Editing a nanobody against a plasmid maintenance system killer protein

The target, plasmid maintenance system killer from Bdellovibrionales: MIKDFSNKLASDLYHKGSCKGLPRQYWLRAIHLLEVMDAVESFEELKRQGFPPSVRLHPLAGKRKGEWAIDIHKISGWRITFRFEQSEFVDVKVEDYH

The starting nanobody: QVQLVETGGGLVQPGGSLKLSCAASGSGFTEYTYGWYRQAPGKQRELVATMFRSGSTNSEDSVKGRFTISRDNAKNTVYLQMNSLKPEDTAVYYCNAKEQLPSGRRYWGQGTQVTVSS

Co-folded model of the target and the binder:
């Protein structure tokens, strides 16, 4: 389950189905991933979802240690990042990693 | 608010099929995300398939290609078509409805038993 969003891009995608900043071709996939994250009851359930390999759930390193990412579109660098705390996904955001 | 009632469970042989129904009563049928969950004895409840507000769907790896979630907006009903059933699919199946954030409130049905056995 998602507890909160840490940027407007992710919040708008989830609540409005649209956003400013993410190319429109990625909206449906980003929304789908956010909805799956909100539907699951645990991080282990998220890992068992039948995602395409390109979603690539992975931890972040360095100063972002403790965060996780799933790819919206690997080549463009668009991804969803989050922390998992107290059985919830927190600080959920959509970002461009370049 | 929504109330959920599951039907369609039963005893079936391996390789068989069942179709579960989740009847929703209350307002705003299309405003919820619906999930089918299952819980086998001694195991944690797990998400099996999801029907999103958009009408798009997702399913867990172990049931992908065998189970299909669908909905009928005119009947306020969500379905789970289960094909190629295995003994491992034996569980109580629960329907869930979830409100959008920030509320995020969940509503559960009472469950329906599915038993896959020779």
């Amino acid at each position: 389950m998602i507890k909160d969003f840490s940027n407007k891009l992710a919040s708008d995608l989830y609540h409005k189905g649209s956003c400013k900043g993410l190319p429109r071709q990625y909206w449906l996939r980003a929304i789908h991933l956010l909805e799956v994250m909100d539907a699951v009851e645990s991080f282990e359930e998220l890992k068992r979802q039948g995602f395409p390999p390109s979603v690539r759930l992975h931890p972040l390193a360095g100063k972002r240690k403790g965060e996780w990412a799933i790819d919206i579109h690997k080549i463009s660098g668009w991804r969803i990042t989050f922390r998992f705390e107290q059985s919830e996904f927190v600080d959920v955001k959509v970002e461009d990693y370049h | 608010q929504v109330q959920l009632v599951e039907t369609g469970g039963g005893l079936v042989q391996p390789g068989g099929s069942l179709k579960l129904s989740c009847a929703a009563s209350g307002s705003g049928f299309t405003e919820y995300t619906y999930g089918w969950y299952r819980q086998a004895p001694g195991k944690q409840r797990e998400l099996v398939a999801t029907m999103f507000r958009s009408g798009s769907t997702n399913s867990e790896d172990s049931v992908k290609g065998r189970f299909t979630i669908s909905r009928d907006n005119a009947k306020n009903t969500v379905y789970l078509q289960m094909n190629s059933l295995k003994p491992e699919d034996t569980a109580v199946y629960y329907c869930n409805a979830k409100e959008q954030l920030p509320s995020g409130r969940r509503y559960w049905g009472q469950g329906t038993q599915v038993t896959v056995s020779s």

The site spans target helix residues Tyr14, His15, His32, Glu35, Val36, Asp38 and Ala39, and loop residues including Met1, Ile2, Phe5 and Glu41. The binder meets it with its CDR2 and CDR3 loops and part of its framework. Numbering is sequential along each chain, not by an antibody scheme.

Every structure and binding effect here is computed, not measured. Each design is compared with the parent sequence, the best one so far.

1. What's the binding verdict on R106V? Prediction: unfavorable, with weaker binding. In CDR3, Arg106 rests against target Met1 and hydrogen-bonds to the backbone of Asp38 and Ala39. Valine's side chain cannot make such bonds, a plausible cause, though the design has no reliable pose to inspect.

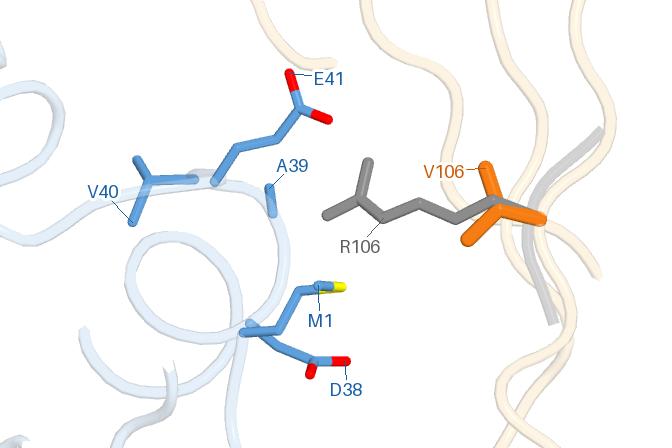
R106V overlaid on the parent pose near target Met1, Asp38 and Ala39, with the old side chain gray, the new one orange and target residues blue. In every panel, a dashed line is a polar contact in that particular model; the discussion ignores those that don't recur across predictions.

2. Does N58L weaken or strengthen the binder's grip? Prediction: it weakens it. Asn58 in CDR2 lies against target His32 and Val36 and hydrogen-bonds to Gln49. Leucine is similar in size but lacks the amide. Its placement is uncertain, so the cause stays open.

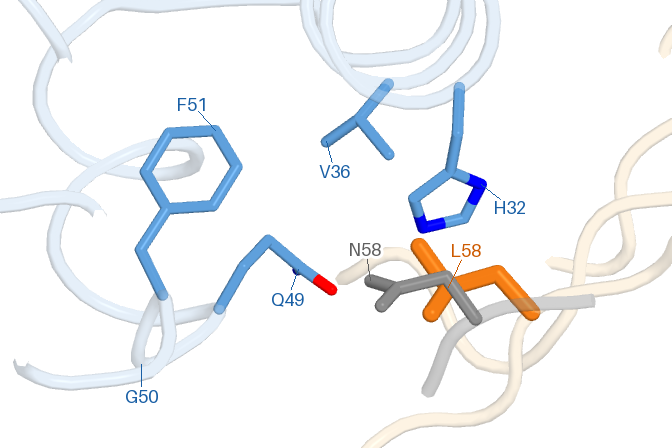
N58L beside target His32, Val36 and Gln49.

3. If built, would the F52P design beat the parent sequence? Prediction: probably not; it would fall short. The ring of CDR2's Phe52 covers target His32, Glu35 and Val36. No dependable pose emerges with proline, which offers less surface and may distort the loop.

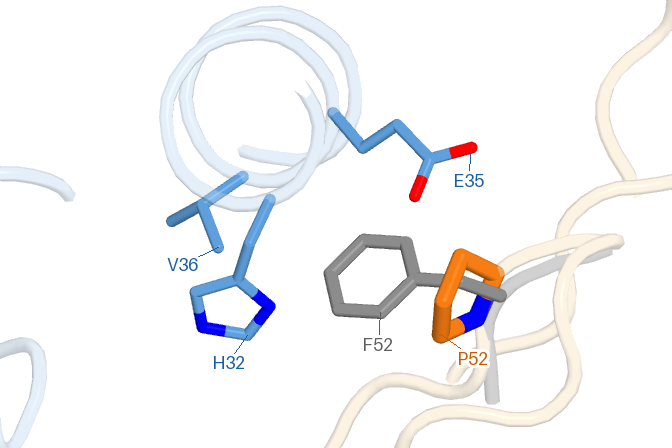
F52P overlaid on the parent pose, with target His32, Glu35 and Val36.

4. Where does R53G land relative to the parent sequence? Prediction: below it. Arg53 in CDR2 forms a salt bridge with target Glu35 and a hydrogen bond to the Tyr14 backbone. The new arrangement is unresolved, but glycine has no side chain for either job.

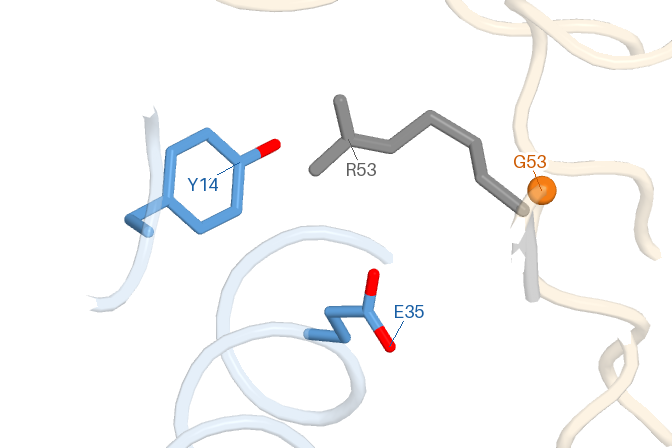
R53G overlaid on the parent pose, with target Tyr14 and Glu35.

5. Is the design with F52N, T57S and L101V an improvement? Prediction: no, a step backward. Leu101 in CDR3 nestles among target Ile2, Phe5 and Tyr14, while CDR2's Thr57 only grazes target His32. Shrinking binder residues 52 and 101 may cost nonpolar packing, but there is no trustworthy pose and no single edit to blame.

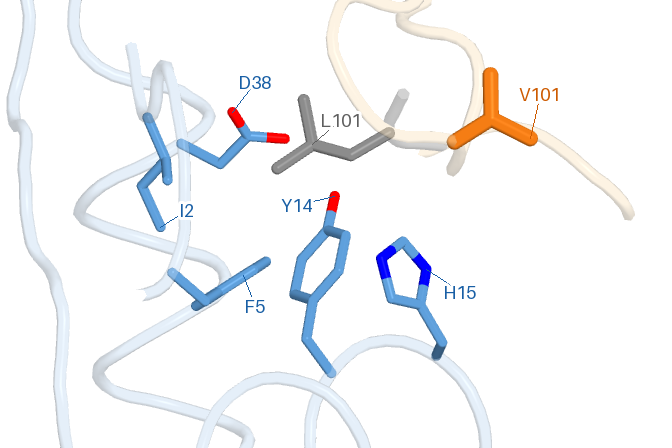
L101V overlaid on the parent pose, with target Ile2, Phe5 and Tyr14.

6. Evaluate F52K, R53Y and R106L together: better binder, worse binder, or equivalent? Prediction: worse binder. The design gives up the ring over target Val36, the charge facing Glu35 and the side-chain bonds to Asp38 and Ala39. Any of these could matter, and the replacements cannot be placed reliably.

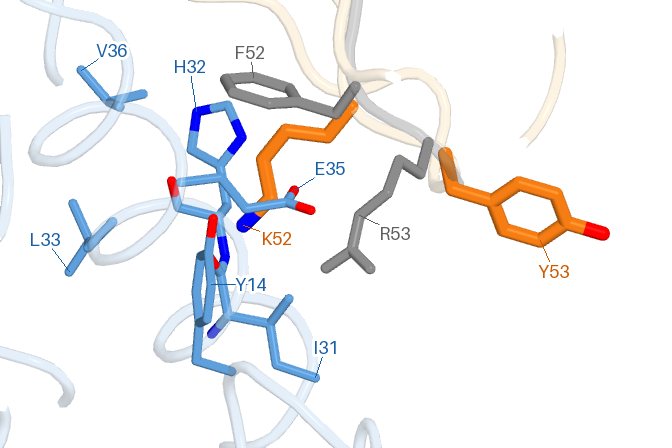
F52K and R53Y overlaid on the parent pose, with target Tyr14, His32 and Glu35.

7. What's the verdict on K98S? Prediction: unfavorable; binding weakens. Lys98 in CDR3 lies along target Asp38 and pairs with its charge. Serine is short and neutral, so the missing salt bridge is the likely cause, although the new geometry is uncertain.

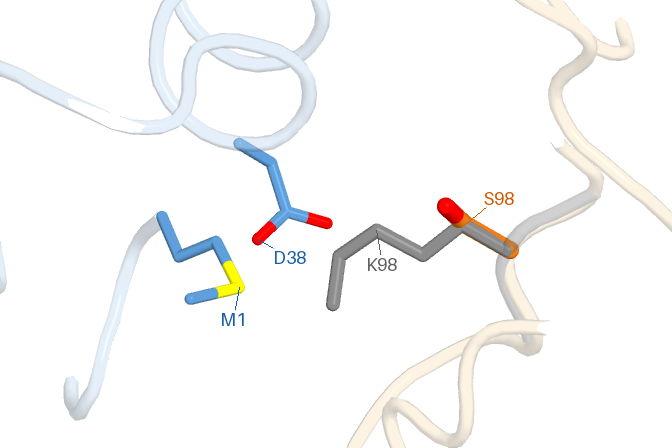
K98S overlaid on the parent pose, with target Met1 and Asp38.

8. Do N58F, L101Y and R106L tighten or loosen the grip? Prediction: they loosen it. The binder loses side chains that bond to target Gln49, Asp38 and Ala39, and brings a larger, more polar group to the Ile2 and Phe5 patch. No clear pose results, and the effects cannot be separated.

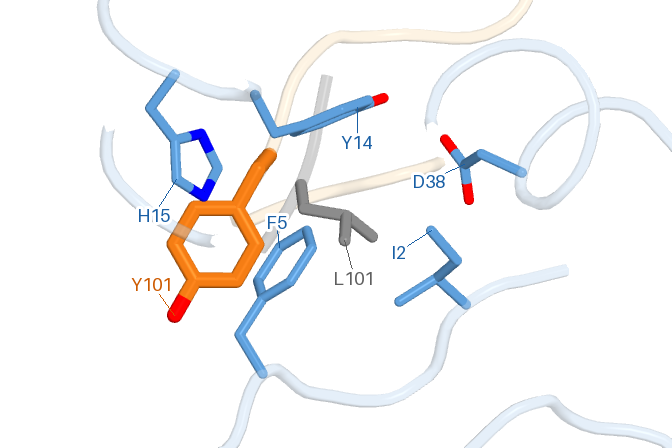
L101Y overlaid on the parent pose, with target Ile2, Phe5 and Tyr14.

9. Would an F52R design outdo the parent sequence? Prediction: probably not; it would bind less well. Arginine could in principle pair with target Glu35, but no convincing pose supports that. As with proline, the result suggests that the target's His32 and Val36 surface prefers the phenyl ring.

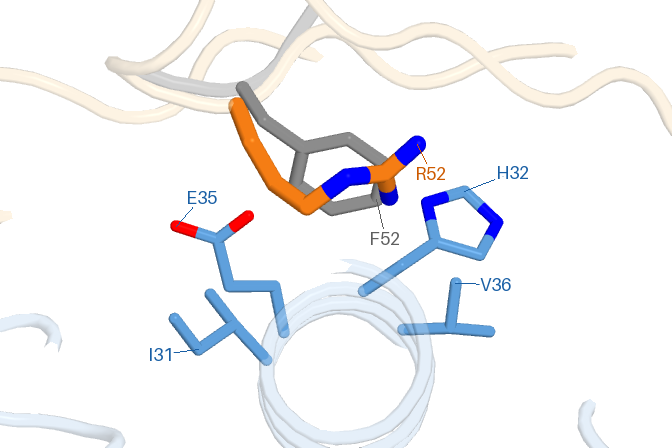
F52R overlaid on the parent pose, with target His32, Glu35 and Val36.

10. Where does the design with F52L, L101I and R106K land? Prediction: below the parent sequence. Each edit keeps its chemical class but changes the shape offered to the target, around Val36, Phe5 and Ala39 respectively. Shape may therefore matter, though the new contacts are too uncertain to show where.

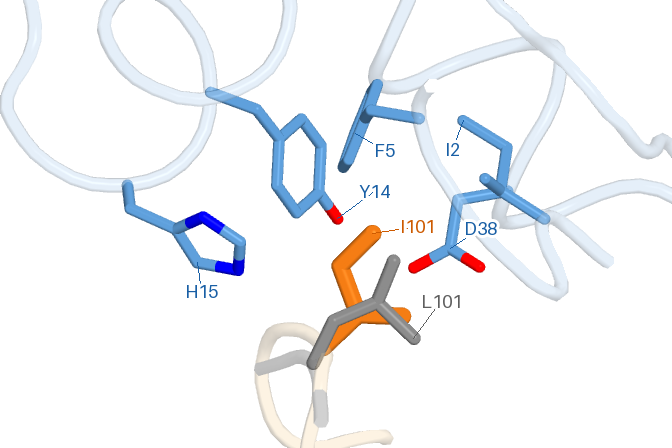
L101I among target Ile2, Phe5 and Tyr14.

11. Do F52Y, S56T and T57H improve on the parent sequence? Prediction: no, they set it back. In CDR2, Ser56 and Thr57 only brush target His32, which Phe52 presses against. Every edit adds bulk, so crowding is possible, but there is no firm pose to confirm it.

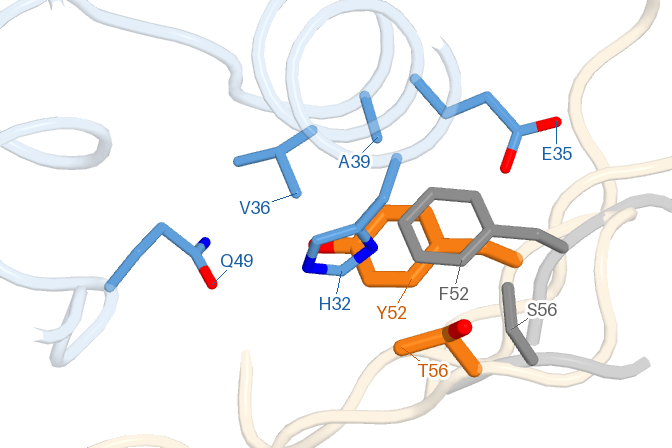
F52Y and S56T near target His32, Glu35 and Val36.

12. Evaluate P102S: better, worse, or equivalent? Prediction: a far better binder. Pro102 in CDR3 hardly reaches target His15. Ser102 makes a backbone-to-backbone hydrogen bond with target Ile2, and both touches and hydrogen-bonds to Glu88. Serine has a backbone NH and a hydroxyl that proline lacks, which probably enables this. Elsewhere, binder Ser56 bonds to target Glu35 and binder Gln100 to target His15. The binder's Arg53 loses its salt bridge, and its Leu101 trades a bond to His15 for packing. P102S is carried forward.

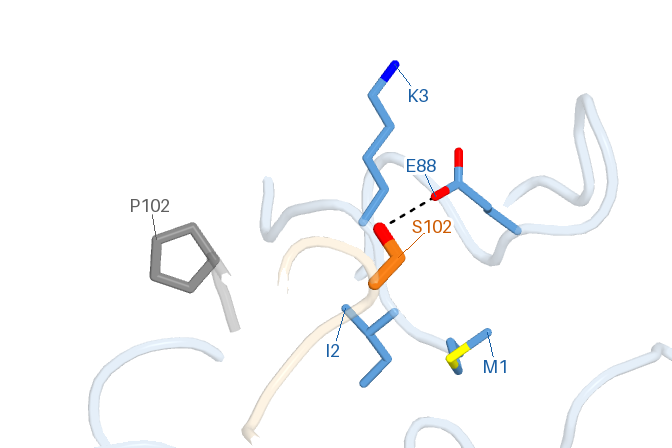
P102S with the old binder overlaid on the new pose, near target Met1, Ile2 and Glu88.

13. What's the binding verdict on L101F? Prediction: unfavorable, with much weaker binding. Like leucine, binder Phe101 contacts target Ile2, Phe5, Tyr14 and His15. Farther away, CDR2 gains hydrogen bonds, while the binder loses contacts with target Val36, Glu45 and Arg48. The larger ring may shift the whole binder, but the local contacts do not explain so large a drop.

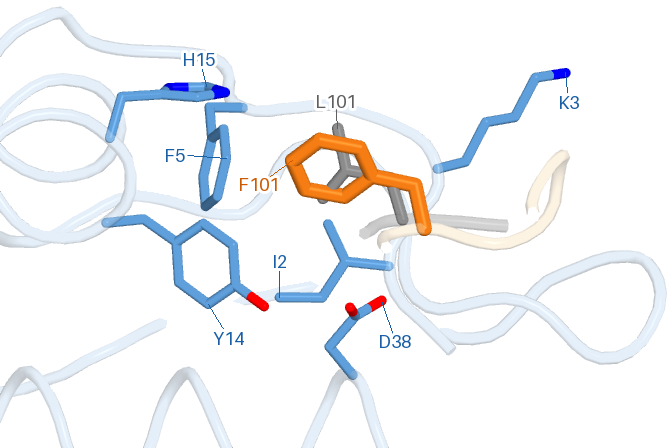
L101F among target Ile2, Phe5, Tyr14 and His15.

14. Do F52W, T57G and L101V weaken or strengthen the grip? Prediction: they weaken it greatly. The ring facing target His32 grows, the side chain facing Phe5 shrinks, and glycine may loosen CDR2 at a position with little contact. The design has no settled pose, so each edit's share is unknown.

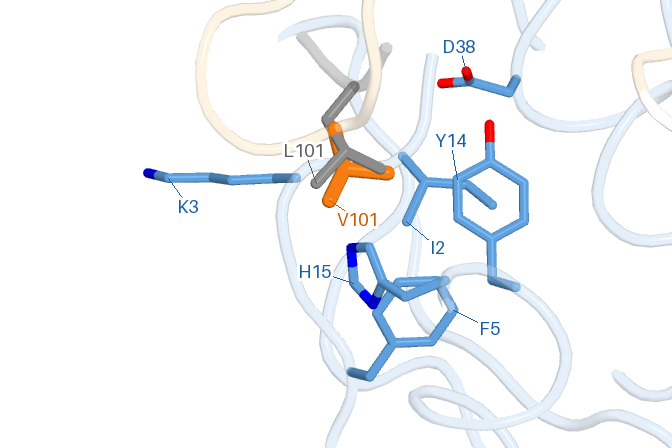
L101V beside target Ile2, Phe5 and Tyr14.

15. If built, would a design with S56K, N58L and R106I beat the parent sequence? Prediction: most likely, yes. Binder Lys56 exchanges a hydrogen bond to target Glu35 for packing against His32. Binder Leu58 keeps target His32 but loses Val36 and Gln49. Ile106 merely skims target Met1, giving up the salt bridge to Glu41 that arginine makes in this parent. Binder Ser54 and Lys98 gain hydrogen bonds to target Glu35 and Asp38 respectively, while some framework contacts disappear. These trades do not clearly explain the gain, especially as N58L alone fares worse in design 2. All three edits are carried forward.

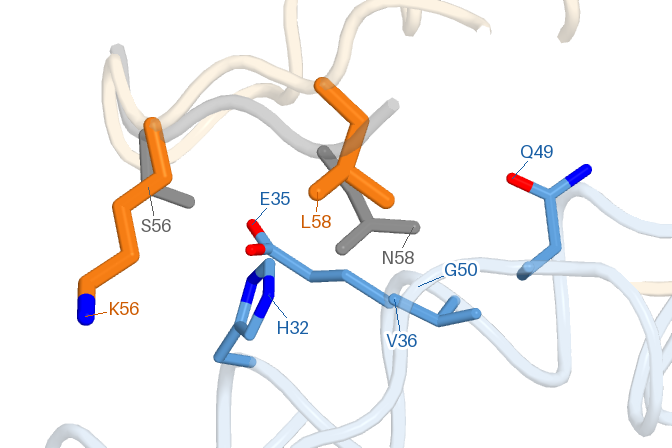
N58L and S56K near target His32, Glu35, Val36 and Gln49.

16. Where does the design with S54F, K56S and I106R land relative to the parent sequence? Prediction: above it. In CDR2, Phe54 gives up serine's side-chain bond to target Glu35, keeps the backbone bond, and reaches Lys16, Gly17 and Ile31. The restored Ser56 hydrogen-bonds to target His32, and the restored Arg106 engages target Glu41 and the Ala39 backbone. Binder Arg53 regains its salt bridge, while Leu58 leaves target His32. Burying more surface under the ring plausibly helps, though no design isolates it. All three edits are kept.

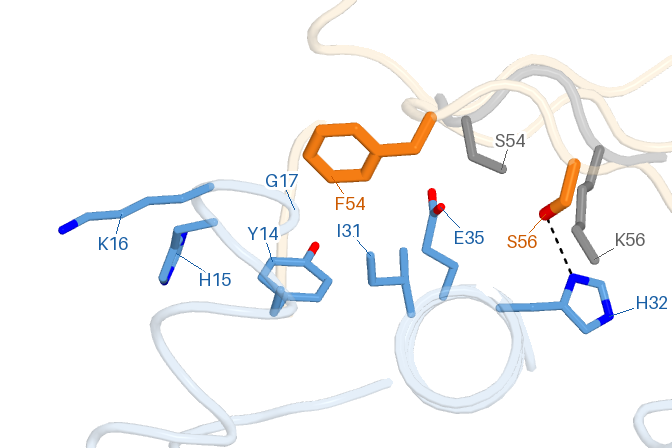
S54F and K56S near target Lys16, Gly17, Ile31, His32 and Glu35.

17. Are R53V, F54N and R106Y together an improvement? Prediction: no, a large step backward. They remove the arginines that pair with target Glu35 and Glu41, along with the ring over Ile31. Lost charge pairing and packing may both contribute, although the new contacts cannot be assigned.

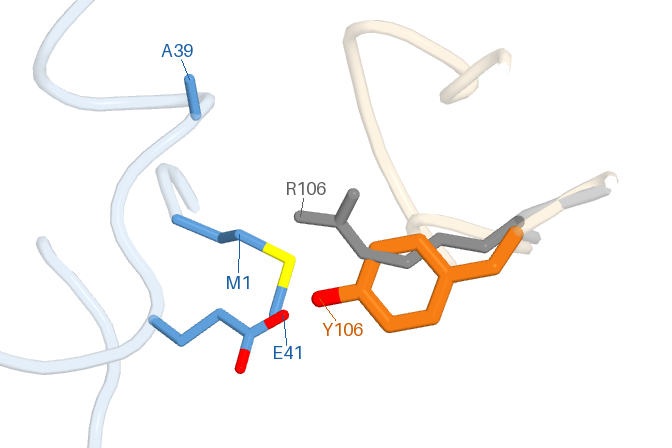
R106Y overlaid on the parent pose, with target Met1, Ala39 and Glu41.

18. Evaluate F52W, T57S and E99Q: better, worse, or equivalent? Prediction: a far worse binder. Trp52 still covers target His32, Glu35 and Val36, but loses Ala39. Binder Ser57 makes no lasting contact, and CDR3's Gln99, like the glutamate before it, scarcely meets target Asp38. Binder Phe54 and Leu101 lose backbone bonds to target Glu35 and Tyr14, and binder Lys98 loses its packing on Asp38. The bulkier tryptophan may unseat both loops, but the other edits could contribute.

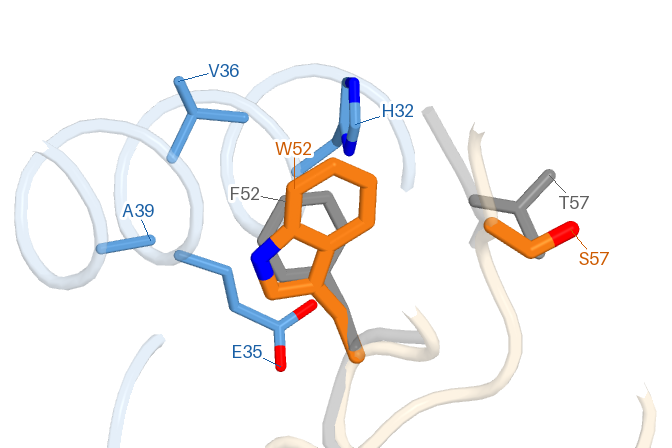
F52W and T57S near target His32, Glu35, Val36 and Ala39.

The best overall is design 16, which is predicted to bind far better than the start and has a confidently modelled interface. Its net edits are S54F, N58L and P102S.

Its sequence: QVQLVETGGGLVQPGGSLKLSCAASGSGFTEYTYGWYRQAPGKQRELVATMFRFGSTLSEDSVKGRFTISRDNAKNTVYLQMNSLKPEDTAVYYCNAKEQLSSGRRYWGQGTQVTVSS

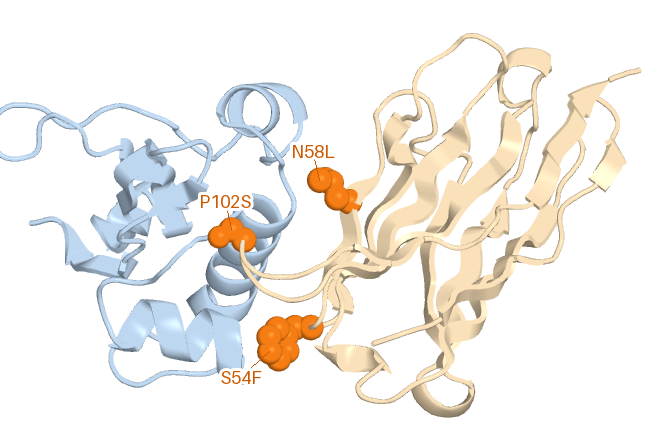
The final complex, with the target pale blue, the binder pale orange and side chains that differ from the start as orange spheres.

What does this target want from a binder? In CDR3, the predictions favor serine at 102, the only edit to give a large gain alone, bonded to target Ile2 and Glu88. Beside it, leucine at 101 suits the target's Ile2, Phe5 and Tyr14 patch, and glutamine at 100 bonds to target His15. In CDR2, they favor phenylalanine at 52 over target His32 and Val36. Evidence from grouped edits also supports phenylalanine at 54 and serine at 56, while leucine at 58 has no demonstrated benefit of its own. Positive side chains meet the target's acids: binder Arg53, Lys98 and Arg106 pair with Glu35, Asp38 and Glu41 respectively, although one improved design does without Arg106.

The predictions discourage stripping the charged side chains from binder positions 53 and 98, putting an aromatic ring at 101, and keeping proline at 102. Every design that replaces binder Phe52 or Leu101 is predicted to bind worse, even with a chemically similar residue, though most of those designs carry other edits too.